Mutating a minibinder against a mycobacterial flavin-nucleotide-binding protein

A tryptophan, carried on a helix, is the largest side chain at the site studied here on a flavin-nucleotide-binding protein from Mycobacteriaceae. The site also takes in a lysine on the same helix, an arginine-bearing loop and several strands.

Target sequence: MTPDSQPVTLLEKYESWTLLSSAKLGRLVVVIDGKPEIFPINFVTQRGTVLFRTAEGTKLFGAVVSDQVLFEADDYNDIGGWSVVVRGAAQVLSTSVEIDEADGAGLYPWIPTLKLHYVRIIPAQITGRRFVFGREPDGGHVPG

The starting design is a helical minibinder of 73 residues: NKEKEIKKDLNDVIMAISDVLMSGKENDKEELKKKIKEFIKKYGLDEKEVLKRLKKLGVDEEYYEVIKEVLNQ

The two are predicted to dock like this:
Amino acid sequence: MTPDSQPVTLLEKYESWTLLSSAKLGRLVVVIDGKPEIFPINFVTQRGTVLFRTAEGTKLFGAVVSDQVLFEADDYNDIGGWSVVVRGAAQVLSTSVEIDEADGAGLYPWIPTLKLHYVRIIPAQITGRRFVFGREPDGGHVPG
Amino acid sequence: NKEKEIKKDLNDVIMAISDVLMSGKENDKEELKKKIKEFIKKYGLDEKEVLKRLKKLGVDEEYYEVIKEVLNQ
């Protein structure tokens, strides 16, 4: 019996959050003036949310408050990898309680001369996928 | 304005739902129930309106299951 494996499988929600927690860099998609824009962000997870900082005066900061953003992070090696997509609302934290909680999350330091704001992505949906990379069928390369 | 405040406080409810989904602990379920009741009272809403707003956001099906469990539905 040759076992087969699915090249792509869906992850359980808890596993998706666990994998996401292991990464530091992700990609945030925001619609600005009807067009999707993508921004690399350094992030952490906290209480089932994605947390990052953005600076006043940037294009992202001006557009980040939204009912609908997409966030994706992934990692991989020679055997396979994973990708997690979060869809949800993004909001700028403004109260001392929210900021104190975010301060405990261990987000990497930023350049201190920028005025930074915490942004939290509150998930509506999370979808995790695991990939298994396969070998090419015959070990050689055939154009075509 | 009031709708902006409602949306911001609803995010706190959603975070409490996430706490339940991550842990399943009875304390987290009781905290969620408290937050839903406080949210309803603060804005003069009802439980149906909370579910309606969550459905508009398109939350994962598990979010509804947690809410129904916590509210005895």

The binder's first helix lies across target residues Q91, I122, R47 and W17, while the loop leading into its fourth helix runs beside the target strand from P123 to I126. The structures and the effects on binding are all computed from a modelled interface, not measured. Each mutant is made from the best design so far, called the reference, and compared with it.

1. L57→S changes a leucine in the binder's third helix whose backbone hydrogen-bonds to target R87. The prediction for L57→S is reduced affinity, and the starting design remains the reference. The mutant cannot be placed reliably on the target. Serine offers the same backbone groups, so the contact does not explain the loss; the leucine may help support the binder's own fold.

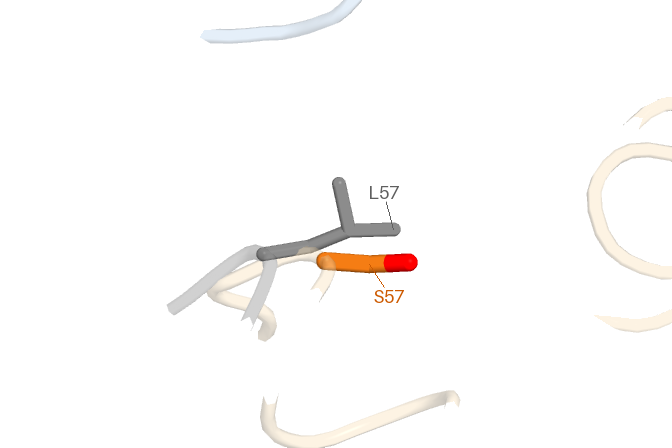
Close-up of L57→S, with the old side chain gray and the new one orange; target residues, blue in these views, are too distant to appear here. Only one of the repeated predictions is pictured each time, with dashes for its possible hydrogen bonds; the discussion ignores those that don't recur across predictions.

2. N11→I replaces an asparagine in the first helix that hydrogen-bonds to target Q91 and rests against target I122. In the model, N11→I seems to diminish affinity greatly, and it is discarded. No dependable binding arrangement emerges. Isoleucine has no polar side-chain group and branches close to the backbone, so either its chemistry or its shape may be at fault.

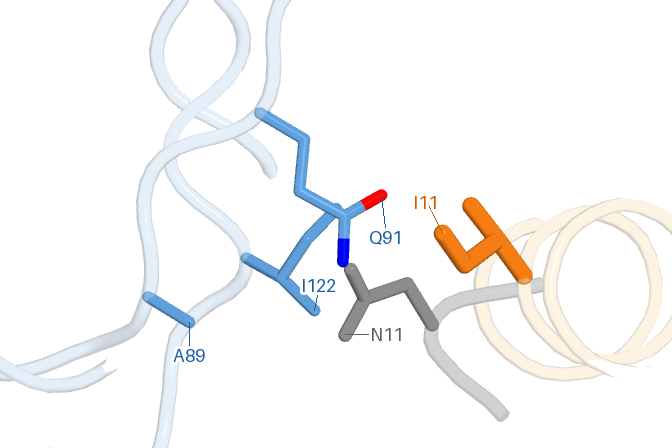
N11→I with target residues A89, Q91 and I122.

3. M22→I alters the first-helix methionine that lies against target W17. What M22→I does to predicted binding is strengthen it, and this mutant becomes the reference. I22 still meets the tryptophan, while binder S18 gains contact with target G48 and binder Y63 with target A124. A shorter, stiffer hydrophobic side chain probably covers the indole ring while letting the binder sit closer.

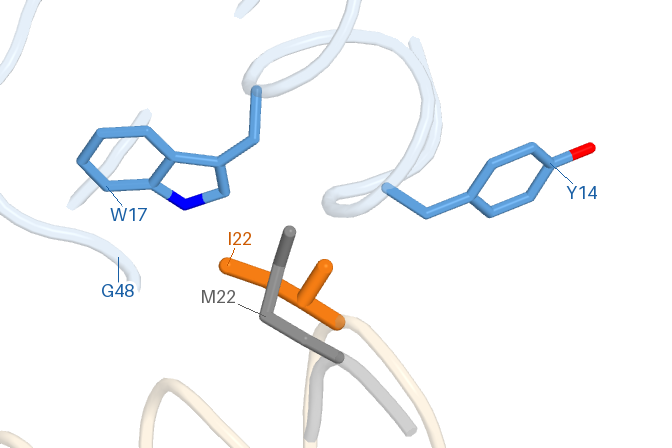
M22→I with target residues Y14, W17 and G48.

4. K8→E reverses the charge of a first-helix lysine that forms a salt bridge with target E98. The mutant is classed by the prediction as strongly affinity-lowering, so K8 stays. Its position on the target is uncertain. The likely cause is repulsion, since two carboxylates would face each other where opposite charges had paired.

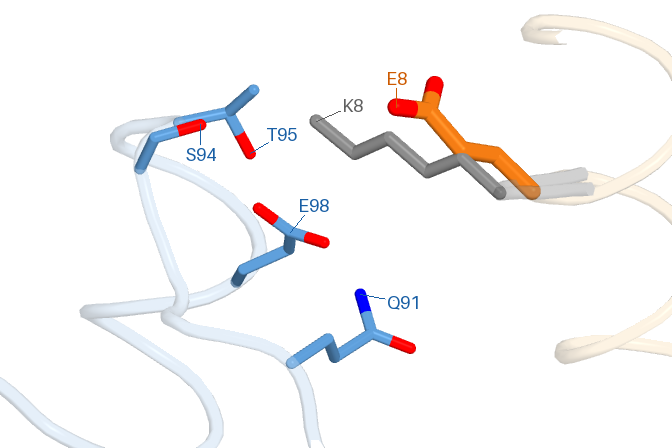
K8→E with target residues Q91, S94, T95 and E98.

5. N11→M puts a flexible, unbranched side chain in place of the asparagine that bonds to target Q91 and touches target I122. All told, this mutant is predicted to bind far more weakly, and the reference stands. There is no trustworthy pose to inspect. Because methionine fails as isoleucine does, branching alone cannot be the problem; the position appears to prefer a small polar group.

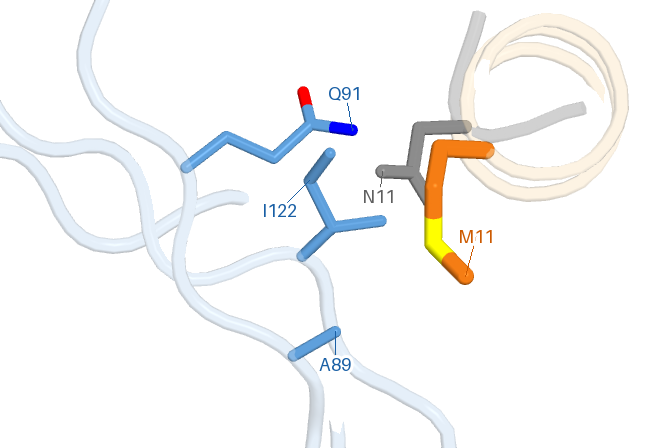
N11→M with target residues A89, Q91 and I122.

6. M15→I changes the middle of the first helix, where methionine contacts target R47, T49, R120 and I122. The computed verdict on M15→I is enhanced affinity, and it joins M22→I in the reference. I15 no longer reaches R120 but keeps the other partners, and binder S18 gains a hydrogen bond to the backbone of target G48. A compact side chain may let the helix settle against that loop.

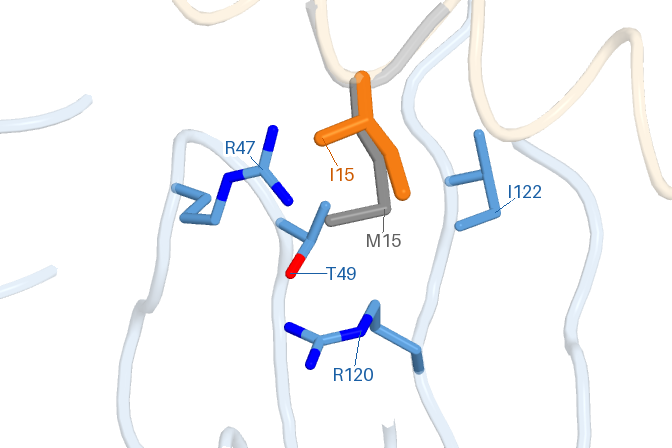
M15→I with target residues R47, T49, R120 and I122.

7. L21→Q substitutes an amide for a first-helix leucine that leans on target K13. The mutation seems to diminish modelled affinity and is not kept. Q21 retains that contact and hydrogen-bonds to target W17, while binder I14 and S18 gain contacts with target P123 and W17, respectively. However, binder D60 loses its backbone hydrogen bond with target A124 and its packing against target K13 and Q125. The loosened loop probably costs more than the helix gains.

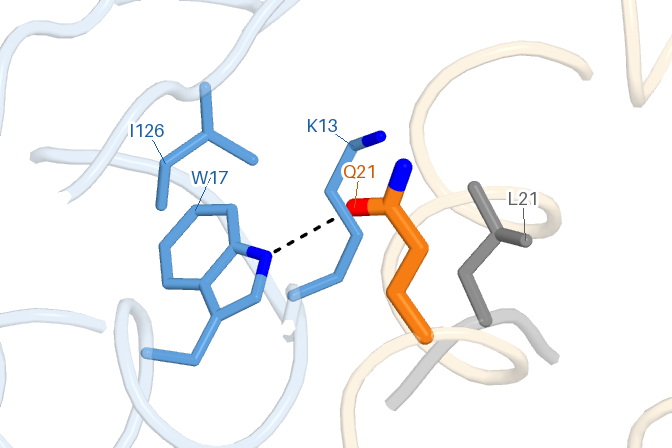
L21→Q with target residues K13, W17 and I126.

8. Y63→V replaces a fourth-helix tyrosine that hydrogen-bonds to the backbone of target P123 and lies against target A124. What Y63→V is expected to do to binding is weaken it sharply, so the tyrosine stays. The model finds no convincing complex. Valine has neither the reach of the ring nor its hydroxyl, and presumably cannot engage the strand.

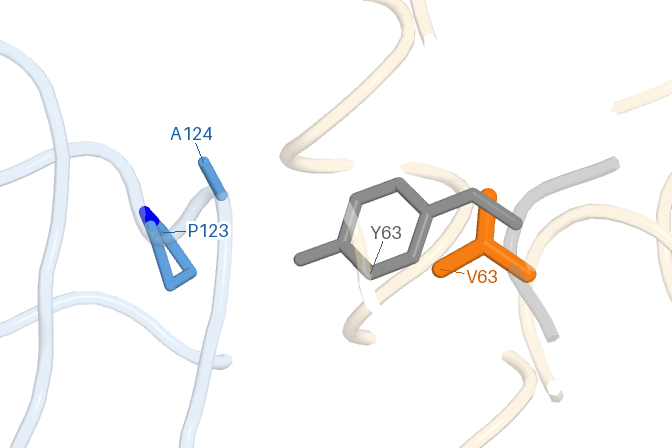
Y63→V with target residues P123 and A124.

9. D60→L changes an aspartate in the binder's loop. It forms a salt bridge with target K13, packs against K13 and Q125, pairs backbone to backbone with A124 and hydrogen-bonds to the backbone of I126. The mutant is computed to have much lower affinity and is dropped. Its placement is unreliable. Leucine is similar in shape, which suggests that the carboxylate's charge and hydrogen bonding hold the loop in place.

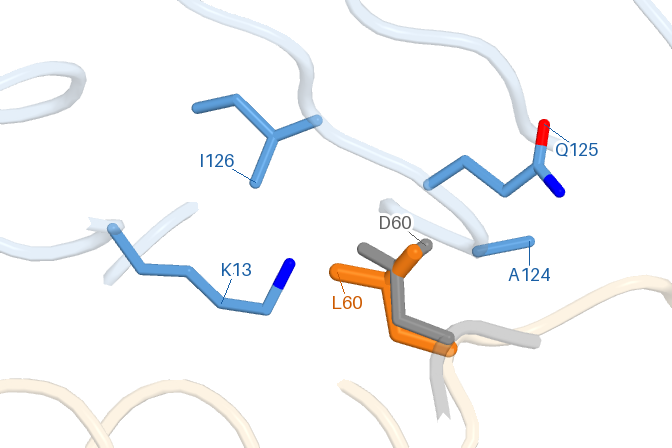
D60→L laid onto the reference pose, with target residues K13, A124, Q125 and I126.

10. N11→I is now made in the reference carrying I15 and I22, where the asparagine touches target I122 but shows no hydrogen bond to target Q91. Overall, the mutant is predicted to bind much more weakly, and N11 is retained. No clear pose results. Loss of the Q91 bond therefore seems an incomplete explanation, and the size or polarity of asparagine may matter in itself.

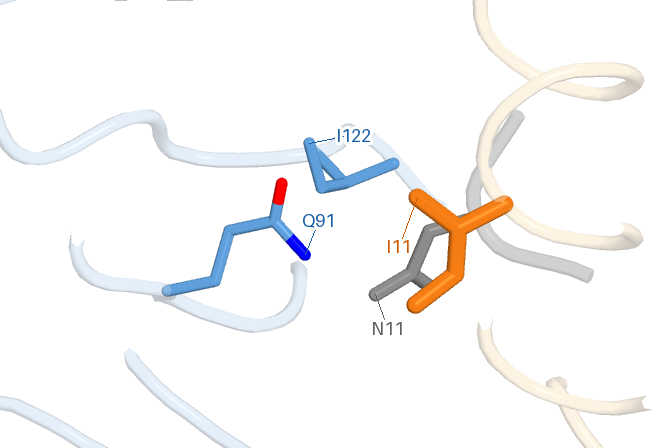
N11→I with target residues Q91 and I122.

11. D19→M removes the charge of a first-helix aspartate that makes a salt bridge with target R47. The prediction for D19→M is higher affinity, and the mutant becomes the reference. M19 lies against the same arginine, while binder E62 stops packing against target K13. Arginine offers a hydrocarbon stem and a flat face as well as a charge, and covering these may be worth more than an ion pair that competes with water.

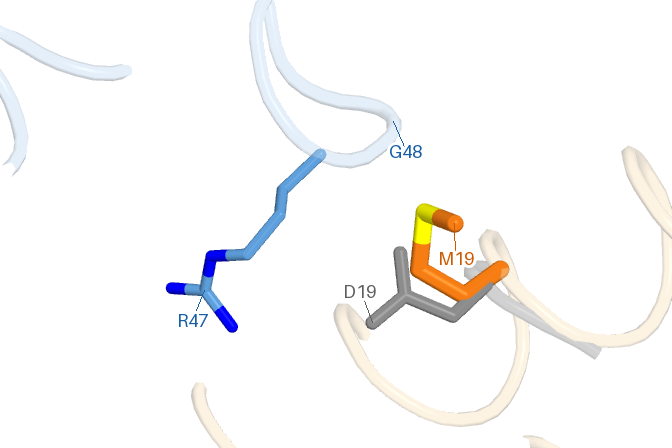
D19→M with target residues R47 and G48.

12. K7→Q and K8→N together neutralize two first-helix lysines. K7 forms a salt bridge with target D67, while K8 by now only grazes target Q91, S94 and E98. The pair seems to enhance computed affinity, and both are carried forward. Q7 has no persistent partner, N8 just brushes Q91, and binder L57 and G58 lose their backbone hydrogen bonds to target R87. These contacts do not explain the gain, and neither mutation can be credited alone.

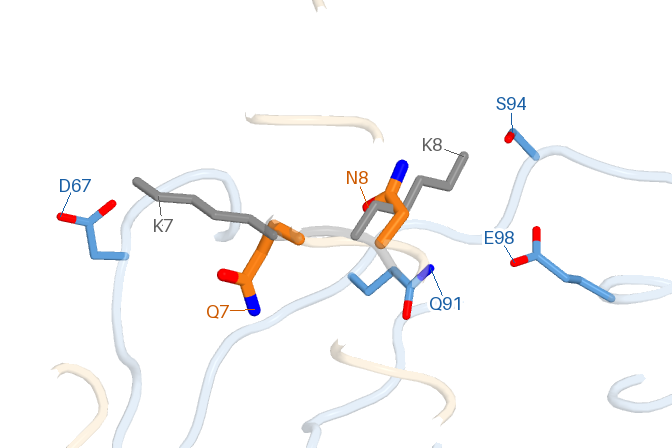
K7→Q and K8→N with target residues D67, Q91, S94 and E98.

13. N8→V and N11→R replace two first-helix asparagines, one skimming target Q91 and the other bonding to it and touching target I122. What the pair does to modelled binding is weaken it severely, leaving the reference unchanged. The binder takes up no well-defined position. A bulky arginine at position 11 is the likelier cause, given the earlier losses there, although valine may contribute.

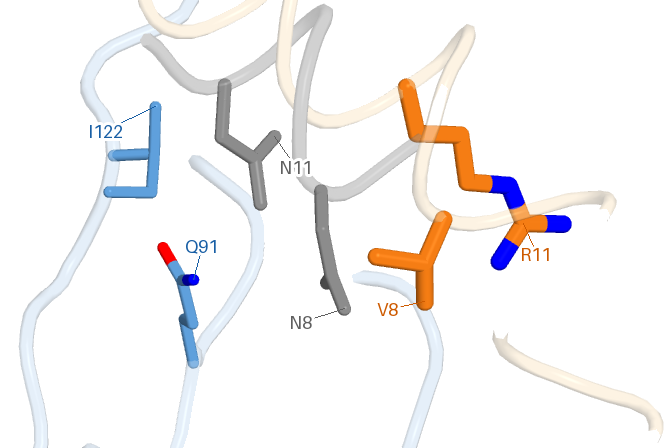
N8→V and N11→R laid onto the reference pose, with target residues Q91 and I122.

14. N11→I is made with Q7, N8 and M19 also present in the binder. Here N11 has both its bond to target Q91 and its contact with target I122. The mutant is classed as strongly affinity-lowering in the model and is set aside. It again lacks a credible pose, so the preference for asparagine appears to survive changes in its neighbors.

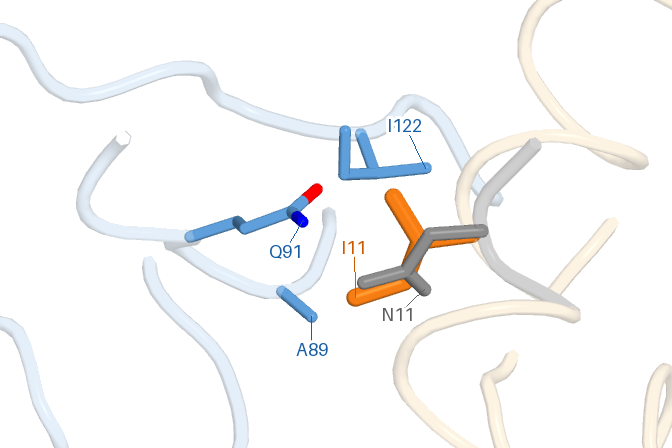
N11→I laid onto the reference pose, with target residues A89, Q91 and I122.

15. N11→M is combined with S18→A in the first helix. N11 meets target Q91 and I122, while S18 sits against target G48 and hydrogen-bonds to its backbone. All told, the double mutant is expected to bind far more weakly, and neither mutation is kept. M11 touches I122 without bonding to Q91, and A18 only grazes target G48 and P123. Binder I15 also loses target R47, and binder Y63 loses target I126. Both missing hydrogen bonds may matter, but N11→M is damaging alone, so the cost of S18→A is unknown.

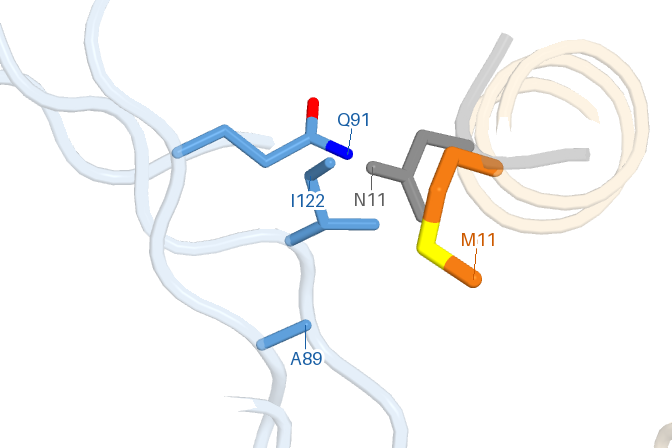
N11→M with target residues A89, Q91 and I122.

16. V66→I enlarges a fourth-helix valine that has no lasting contact with the target. The computed verdict on V66→I is roughly affinity-neutral, and the reference keeps valine. I66 has no regular partner either. Binder I14 gains target P123 and the backbones of binder L57 and G58 regain target R87, but binder E62 loses its salt bridge with target K13 and binder Y63 its contact with target I126. These shifts may offset one another.

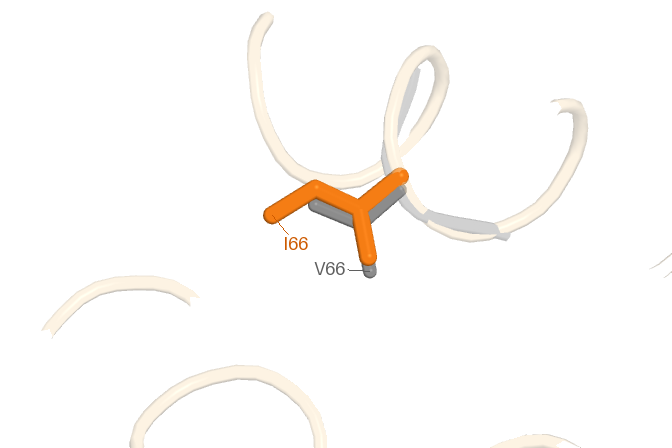
V66→I, with no target residue near enough to draw.

17. L21→V shortens a first-helix leucine that now only brushes target K13 and Y14, and V59→I enlarges a loop valine resting on target A124. Together they seem to diminish predicted affinity, and both are rejected. V21 touches K13 and I59 keeps A124. Binder N8, I14 and E62 gain contacts, but binder N11 loses its bond to target Q91, and binder Y63 loses target P123 and A124. Disturbance of N11 and Y63 is a plausible cause, though it cannot be assigned to either mutation.

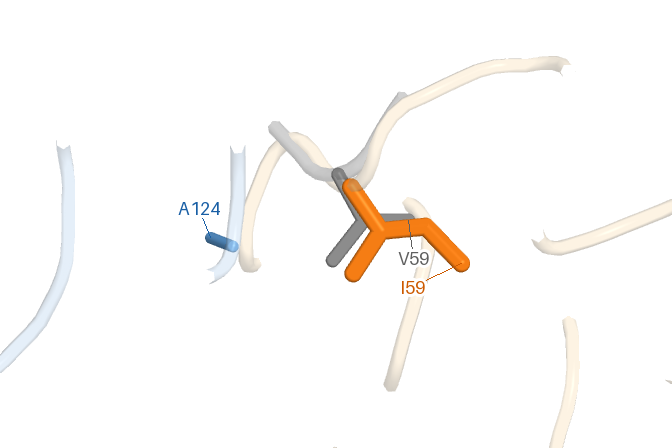
V59→I with target residue A124.

18. N8→Q lengthens a first-helix amide that lightly touches target Q91, and G58→N adds a side chain to a loop glycine whose backbone hydrogen-bonds to target Q125. What the pair does to predicted binding is leave it about as it is, so the reference stands. Q8 still skims Q91, and N58 keeps the backbone bond. Neither contact appears to depend much on these side-chain differences.

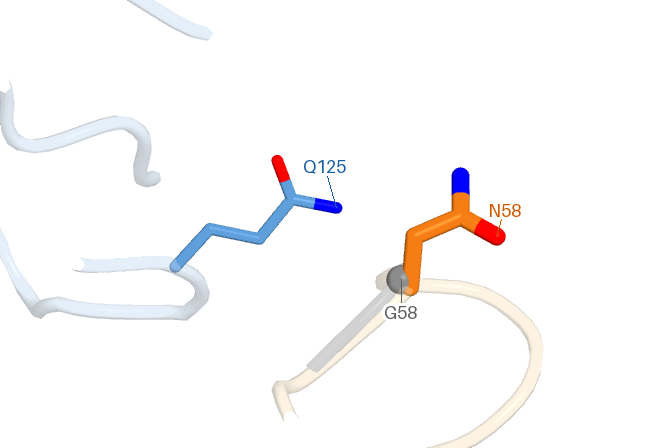
G58→N with target residue Q125.

The best design overall is mutant 12, which carries K7→Q, K8→N, M15→I, D19→M and M22→I. It is predicted to bind far better than the starting design, and its interface is modelled with confidence.

Final sequence: NKEKEIQNDLNDVIIAISMVLISGKENDKEELKKKIKEFIKKYGLDEKEVLKRLKKLGVDEEYYEVIKEVLNQ

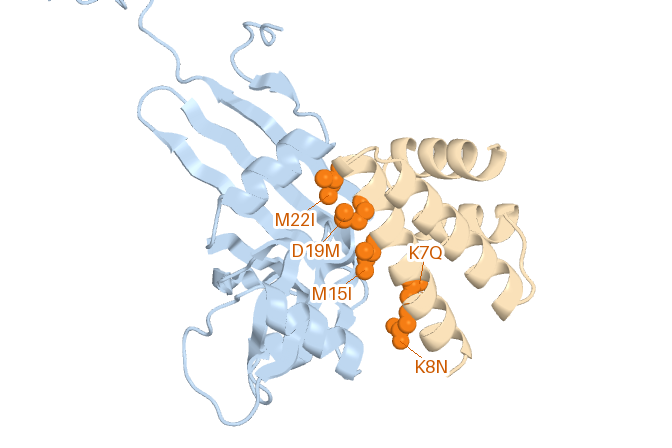
The final complex, with the target pale blue, the binder pale orange and the side chains that differ from the start as orange spheres.

The predictions favor a binder that holds this target in two places. Along the first helix, they favor isoleucine at position 15 against target R47, T49 and I122, methionine at 19 against target R47, and isoleucine at 22 against target W17. Binder I14 adds packing on target I122. Small polar residues accompany this hydrophobic face: asparagine at 11 beside target Q91 and I122, and serine at 18 on the backbone of target G48, although the serine is never tested alone.

At the target strand from P123 to I126, the predictions favor aspartate at binder position 60, which bonds to the backbone and pairs with target K13, and tyrosine at 63, which supplies both packing and a hydrogen bond. Binder G58, V59 and E62 make supporting contacts. Neutral amides at binder positions 7 and 8 are favored as a pair, and positions 58 and 66 appear to tolerate the changes tried.

The changes to avoid, by these predictions, are a hydrophobic or bulky residue at binder position 11, a negative charge at 8, and loss of the carboxylate at 60 or the tyrosine at 63. The leucines at 21 and 57 are also best kept. A new contact seems to be worth little if it loosens the hold of binder N11, D60 or Y63.